User: The target is a YdhG-like domain-containing protein, and the binder is a nanobody. What site does it face?

Target: MNPSERIDQQIAALNDWRGHMMTRLRKLILEADPDITEEWKWETAVWSHQGLVCAVGAFKQTIKMNFFQGAFLEDPQKLFNAGLDAKKTRAIDFREGHTVDESALKDLIRAAVAHNSGGKRG

Starting nanobody: EVQLVESGGGLVQPGGSLTLSCAASGFSIRNFNPAWYRQAPGKKRELVAYIDIAGDPDYMKSVKGRFTISRDNAKNSVYLQMNSLRAEDTAVYYCAAERFSSDLVYWGQGTLVTVSS

Computed backbone of the complex, before any changes:
């Protein structure tokens, strides 16, 4: 089963707002950059572009979007609200009823893509 | 049955070293973020060391430079190398495996580390 089919299965298994949120976040990720690829790693939906970009997981009361290099990104709208002490990663915890700033989120995803492309010296 | 089993605890003098081991069974540790916690008598359990899914270790401030967390996915195991031990490191140490993308956490039973003259 390919990664996109795995992600489809996970979303379909969520019979509440989390399934809708994952669908919405997936759409925004793929819209941010046409070269982003979907992966299934660590039993988790993962998106990559010249390295890891982000992952989305479903918790009991939360959808968590992790940015693997989030600590190095400009976040002018302060979208990151979890993992703020982590060395490299940052996260956005979404709860039911959370309004998604789609433009700001796409900008953050594009920043993560650009960081992977510009961080080649390491 | 899902289990995490710690070993390697014991009595050690200040300045000494110990290696804690944690063997996972019933699940694959490679799909989890391993961590070590500790709890001293009368205190809250605190995160000591963690390996994130990107493979980057992180440590509480008081153990940085002295402790090293590692994993061996082939042996389904997690380790904590503890060097330059101090009296304040005395605690029950717990292995944990935290699912990267969910609330799922597996806990070990704990192993006692005593640092005493």
């Amino acid at each position: 089963m390919n990664p996109s089919e795995r992600i489809d299965q996970q979303i379909a298994a969520l019979n509440d707002w989390r399934g809708h949120m994952m669908t919405r976040l997936r759409k925004l990720i793929l819209e941010a950059d046409p070269d982003i690829t979907e992966e299934w790693k660590w039993e988790t939906a993962v998106w990559s572009h010249q390295g890891l970009v982000c992952a989305v997981g479903a918790f009991k009361q939360t959808i968590k979007m992790n940015f693997f290099q989030g600590a190095f990104l400009e976040d002018p709208q302060k979208l990151f609200n979890a993992g703020l002490d982590a060395k490299k990663t940052r996260a956005i915890d979404f709860r039911e009823g959370h309004t998604v700033d789609e433009s700001a989120l796409k900008d953050l995803i594009r920043a993560a893509v650009a960081h992977n492309s510009g961080g080649k010296r390491g | 049955e899902v289990q995490l089993v710690e070993s390697g605890g014991g009595l050690v003098q200040p300045g000494g070293s110990l290696t804690l081991s944690c063997a996972a069974s019933g699940f694959s540790i490679r799909n989890f973020n391993p961590a070590w916690y500790r709890q001293a008598p009368g205190k809250k359990r605190e995160l000591v060391a963690y390996i994130d899914i990107a493979g980057d270790p992180d440590y509480m401030k008081s153990v940085k430079g002295r402790f090293t967390i590692s994993r061996d996915n082939a042996k389904n195991s997690v380790y904590l190398q503890m060097n330059s031990l101090r009296a304040e490191d005395t605690a029950v140490y717990y292995c944990a495996a935290e699912r990267f993308s969910s609330d799922l956490v597996y806990w070990g039973q704990g192993t006692l580390v005593t640092v005493s003259s």

Advisor: The site spans target strands carrying Thr44, Ala55 through Phe59, Lys64 and Asn66. The target's nearby loops add hydrophobic Trp42, Leu52 and Phe68, acidic Glu43, and basic Lys60, Lys87 and Lys88. Numbering is sequential along each chain, not by an antibody scheme. All structures and outcomes here are computed predictions, not laboratory measurements.

User: In the binder's CDR3, Arg99 lies against target Glu43 and forms a salt bridge with it. What does R99K do?

Advisor: Computed binding goes up, so this mutant becomes the working design, the one each new mutant is built on and compared with. Lys99 makes the same contacts, which leaves the gain unexplained.

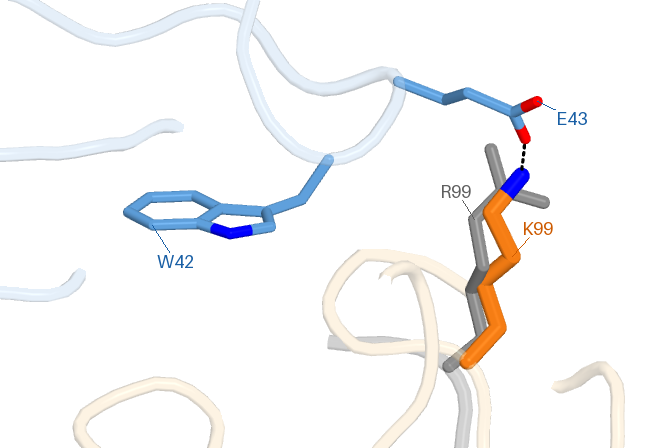
R99K near target Trp42 and Glu43, with the old side chain gray, the new one orange and target residues blue. Only one of the repeated predictions is pictured each time, with dashes for its possible hydrogen bonds; the description keeps to bonds found in a majority of the models.

User: Binder Ser101 touches and hydrogen-bonds to target Thr44, while its backbone pairs with that of target Ala58. What about S101N?

Advisor: It ranks worse, so serine stays. Asn101 touches target Thr44 and Gly57 and hydrogen-bonds to Asn66, but gives up both original hydrogen bonds, perhaps a poor exchange. Elsewhere, binder Ile53 reaches target Phe68, and binder Asp103 stops resting against target Lys60.

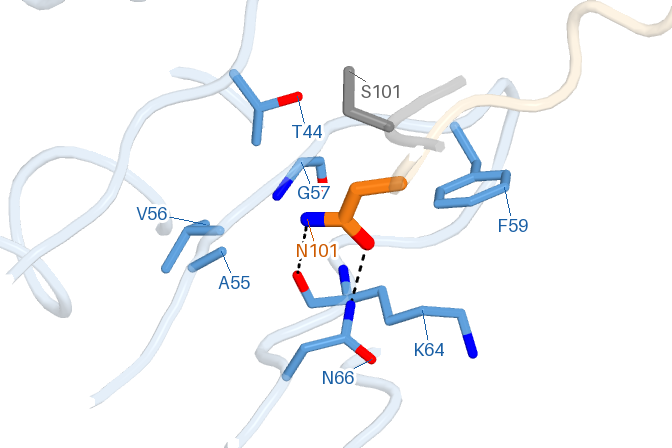
S101N among target Thr44, Gly57 and Asn66.

User: And S101R, replacing the same serine beside target Thr44?

Advisor: Predicted binding is sharply reduced, and the mutation is dropped. No reliable binding arrangement emerges. A long, positive side chain may be hard to accommodate near target Lys64.

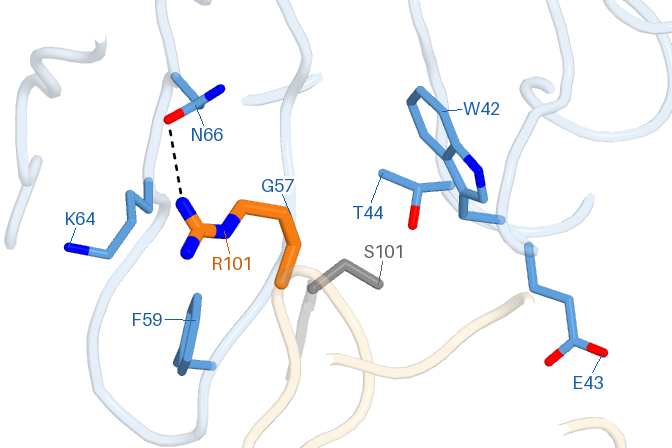
S101R with target Thr44, Phe59, Lys64 and Asn66.

User: Binder Phe100 nestles among target Trp42, Thr44, Ala55, Asn66 and Phe68. How does F100A fare?

Advisor: It ranks far worse, so phenylalanine remains. The nanobody can no longer be placed with confidence, probably because a methyl group cannot cover the largely hydrophobic patch that the ring occupies.

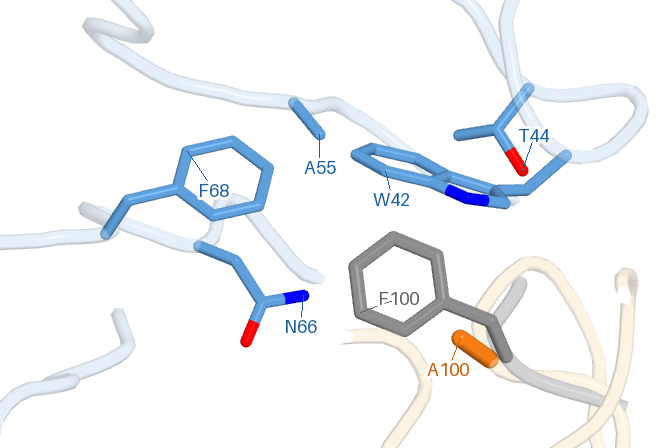
F100A laid onto the working design's pose, beside target Trp42, Ala55 and Phe68.

User: What if S101D puts an acid where the binder's serine hydrogen-bonds to target Thr44?

Advisor: Computed binding goes down steeply, and the working design stands. The complex is too uncertain to read contacts from, but partly burying a charge against these strands may be costly.

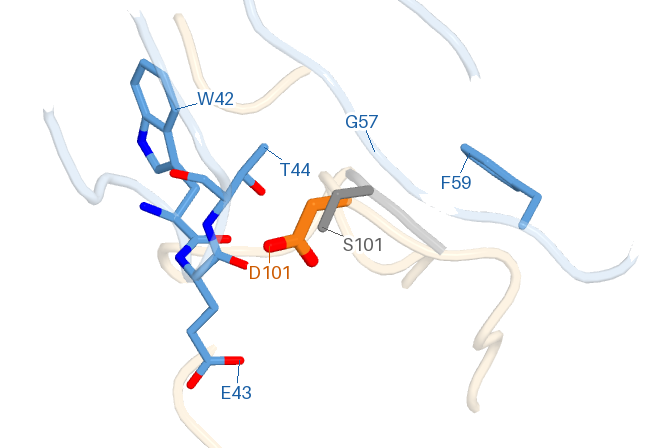
S101D superimposed on the working design's pose, near target Glu43, Thr44 and Gly57.

User: In CDR1, Asn31 touches target Trp42 and Glu43, hydrogen-bonding to the latter. What happens with N31V?

Advisor: This is expected to hurt and is not kept. Val31 still meets target Trp42 but loses Glu43, suggesting that the amide's hydrogen bond, which valine cannot supply, is useful.

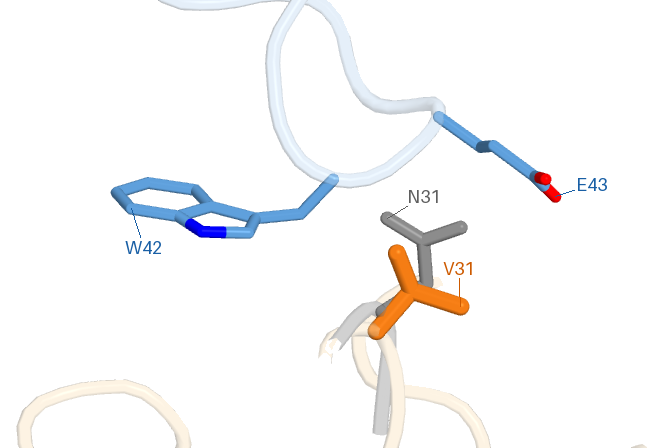
N31V beside target Trp42 and Glu43.

User: Binder Asp103 rests against target Phe59 and Lys60 and hydrogen-bonds to that lysine's backbone. What does D103M do?

Advisor: Predicted binding is greatly reduced, so aspartate stays. The mutant has no dependable placement. Methionine's greasy side chain probably cannot replace a short hydrogen-bond acceptor next to a positive residue.

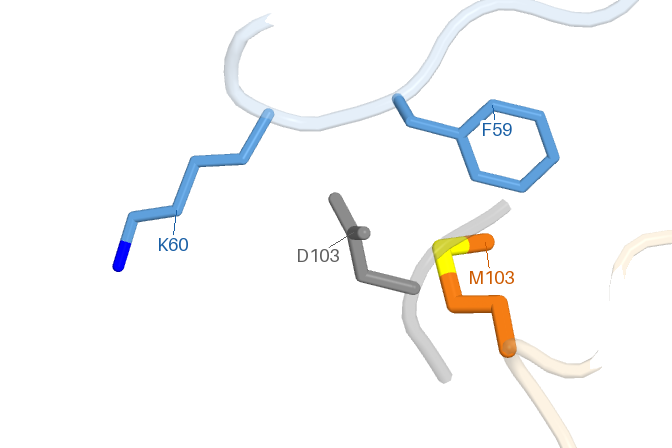
D103M with target Phe59 and Lys60.

User: Ala54, in CDR2, has no consistent contact with the target. How about A54L?

Advisor: Computed binding goes up substantially, and A54L joins R99K in the working design. Leu54 reaches target Trp42 and Phe68, likely burying aromatic surface that alanine is too short to cover.

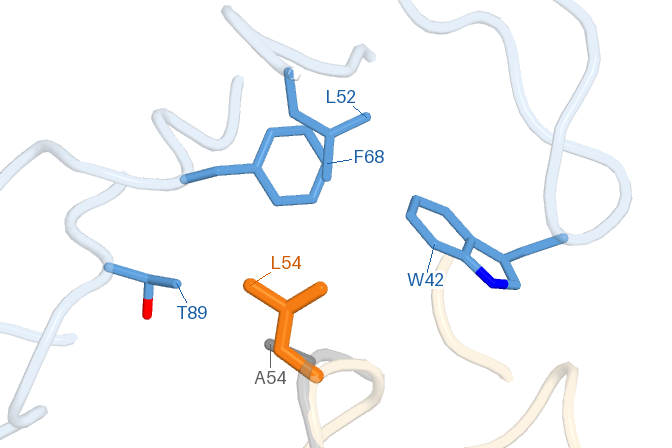
A54L near target Trp42, Leu52 and Phe68.

User: Binder Phe100 now contacts target Trp42, Thr44, Ala55 and Phe68. What comes of F100M?

Advisor: The mutant ranks worse and is set aside. Met100 retains only target Phe68, and binder Lys99 no longer lies snugly against target Glu43. Binder Ser101 regains its backbone bond to target Ala58, which the working design now lacks. A flexible chain seems to fill this patch less well than a broad ring.

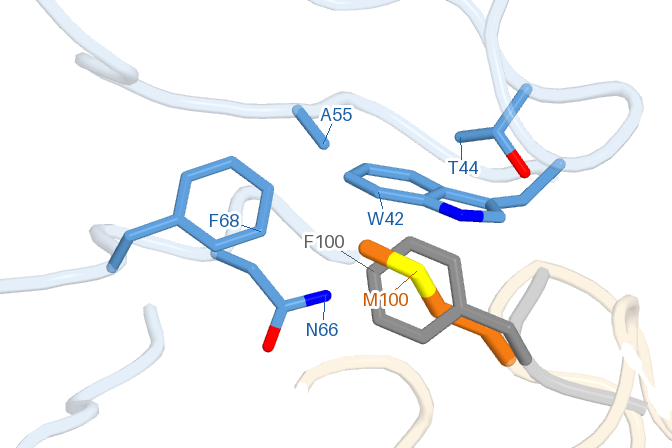
F100M among target Trp42, Thr44, Ala55 and Phe68.

User: Ile53 in CDR2 leans on target Trp42. What is the effect of I53W?

Advisor: It is expected to hurt badly, so isoleucine remains. No trustworthy pose results, possibly because the bulky indole crowds the space beside target Trp42.

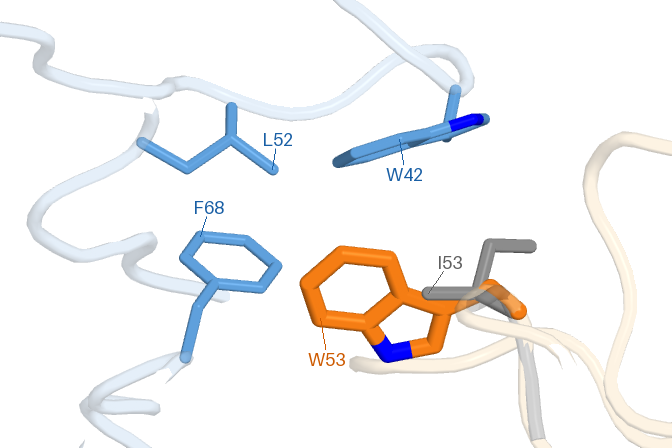
I53W overlaid on the working design's pose, with target Trp42, Leu52 and Phe68.

User: And I53T, at that same contact with target Trp42?

Advisor: Predicted binding is reduced, and the mutation is left out. Thr53 still touches the tryptophan, but binder Leu54 loses target Phe68. The smaller, more polar side chain may support this hydrophobic cluster less well.

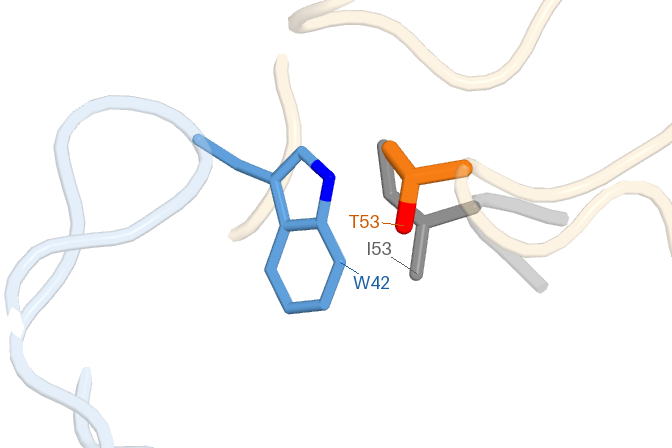
I53T next to target Trp42.

User: Binder Ser101 still touches and hydrogen-bonds to target Thr44. How does S101Y compare?

Advisor: Computed binding goes down, so serine is retained. Tyr101 trades target Thr44 for Gly57, Lys64 and Asn66, hydrogen-bonding to the last. New hydrogen bonds also link binder Lys99 to target Trp42's backbone, and binder Phe100's backbone to target Thr44. However, binder Leu54, Asp56 and Asp103 lose their packing against target Phe68, Lys88 and Lys60, respectively. The large ring may fit only by disturbing the wider interface.

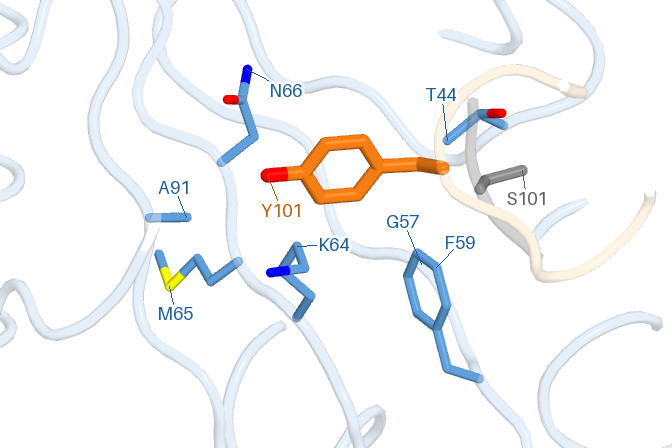
S101Y with target Thr44, Gly57, Lys64 and Asn66.

User: In CDR2, Asp56 lies along target Lys88 and makes a salt bridge to it. What about D56W?

Advisor: That ranks worse and is not adopted. Trp56 keeps touching the lysine but cannot pair with its charge, which probably accounts for the loss.

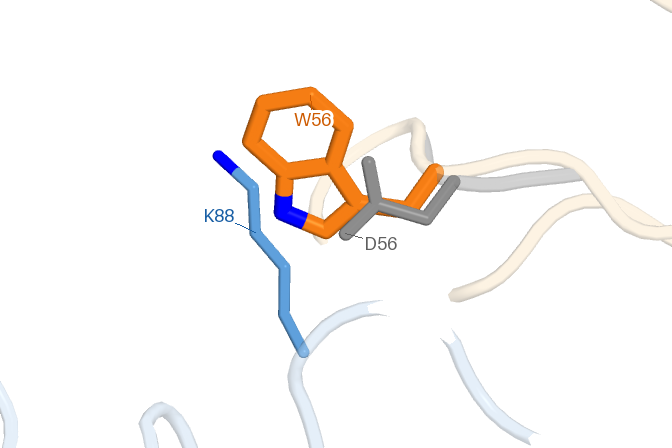
D56W beside target Lys88.

User: Binder Ser102 only grazes target Ala58 and Phe59. What does S102I do?

Advisor: Predicted binding is reduced by a wide margin, so serine stays. Ile102 skims the same residues, and binder Ser101 recovers its backbone bond to target Ala58. These contacts do not explain the drop.

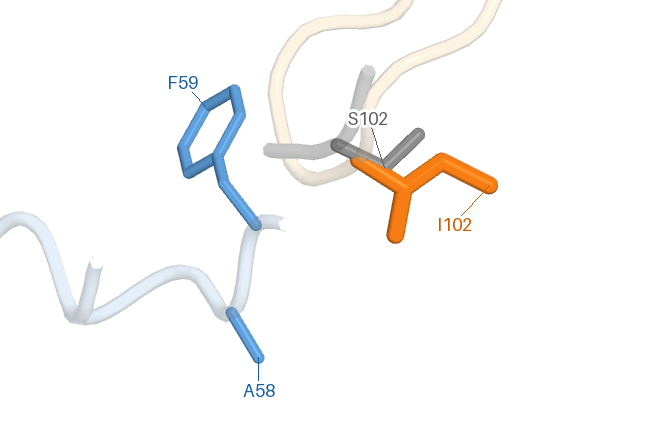
S102I near target Ala58 and Phe59.

User: And S102D, at the same glancing contact?

Advisor: Predicted binding is essentially unchanged, and the working design keeps serine. Asp102 also just brushes target Ala58 and Phe59, so its charge may remain comfortably in water.

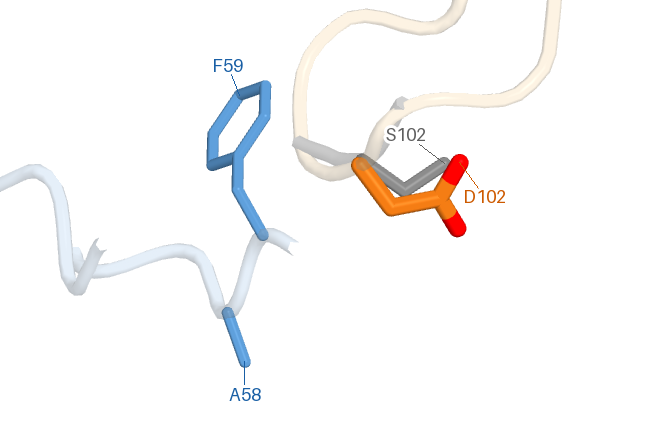
S102D alongside target Ala58 and Phe59.

User: What happens when S101L replaces the binder serine that hydrogen-bonds to target Thr44?

Advisor: It is expected to help, and it enters the working design. Leu101 gives up that bond but spreads across target Thr44, Ala55, Val56, Gly57, Lys64 and Asn66. Binder Leu54 loses target Phe68, and binder Asp103 sits less closely against target Lys60. The broad nonpolar packing apparently outweighs these losses, without the polarity, charge or bulk of the other replacements here.

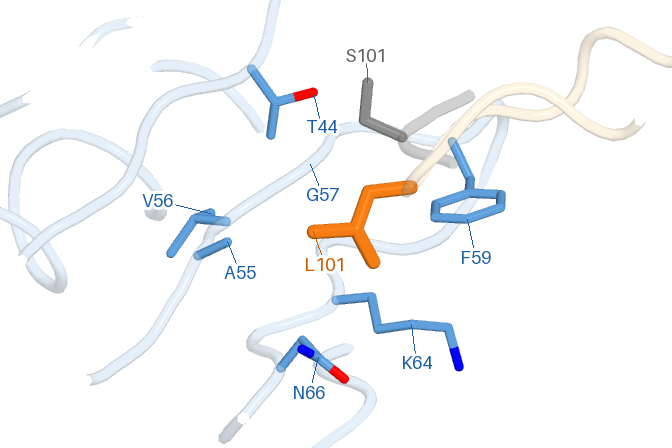
S101L among target Thr44, Ala55, Val56, Gly57, Lys64 and Asn66.

User: Val105 in CDR3 makes no lasting target contact. How does V105L fare?

Advisor: It ranks about the same, so valine remains. Leu105 does not engage the target either, which is probably why this conservative swap matters little.

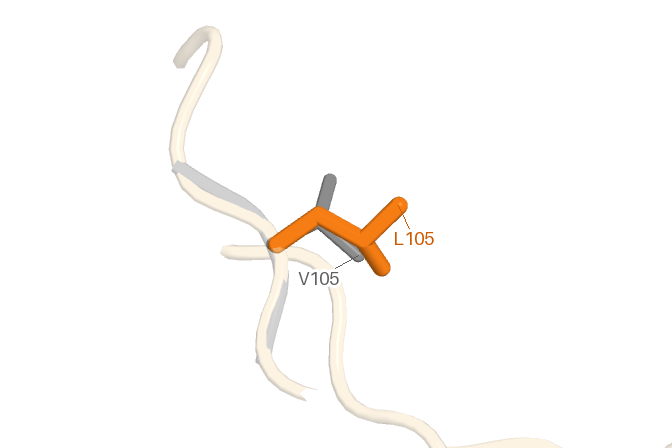
V105L, with no target residue close enough to be drawn.

User: Which design is best overall?

Advisor: The one carrying R99K, A54L and S101L ranks far better than the start, and its interface is confidently predicted.

Its sequence: EVQLVESGGGLVQPGGSLTLSCAASGFSIRNFNPAWYRQAPGKKRELVAYIDILGDPDYMKSVKGRFTISRDNAKNSVYLQMNSLRAEDTAVYYCAAEKFLSDLVYWGQGTLVTVSS

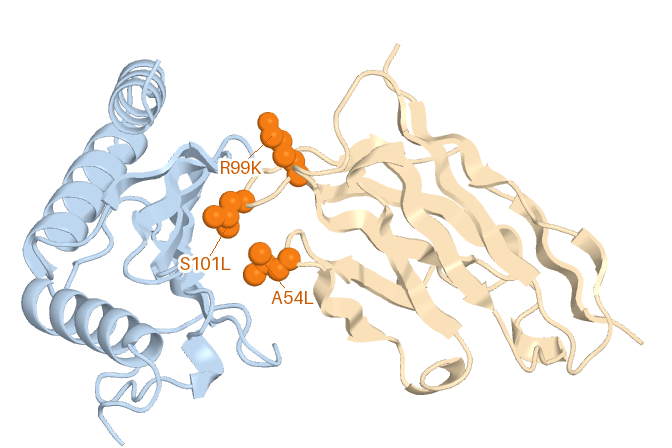
The whole final complex, with the target pale blue, the binder pale orange and side chains that differ from the start as orange spheres.

User: What does this target want from a binder?

Advisor: The predictions favor a hydrophobic center with well-matched shapes. Binder Phe100 lays an aromatic ring against target Trp42, Thr44, Ala55 and Phe68, while binder Leu101 covers the adjoining strands. In CDR2, the aliphatic Ile53 and Leu54 meet target Trp42, with Leu54 also reaching target Leu52.

Around that center, they favor polar partners. Binder Asn31 offers a hydrogen bond to target Glu43, and binder Lys99, preferred over arginine, offers it a positive charge. Binder Asp56 pairs with target Lys88, and binder Asp103 hydrogen-bonds to target Lys60's backbone. One possible repulsion remains, between the binder's own framework Lys64 and target Lys87.

On the binder, the predictions argue against losing the ring at 100, placing asparagine, tyrosine or especially a charge at 101, using tryptophan or threonine at 53, or putting isoleucine at 102. They also disfavor hydrophobic replacements at 31, 56 and 103, so added nonpolar surface is expected to help only where it fits and repays any polar bond it removes.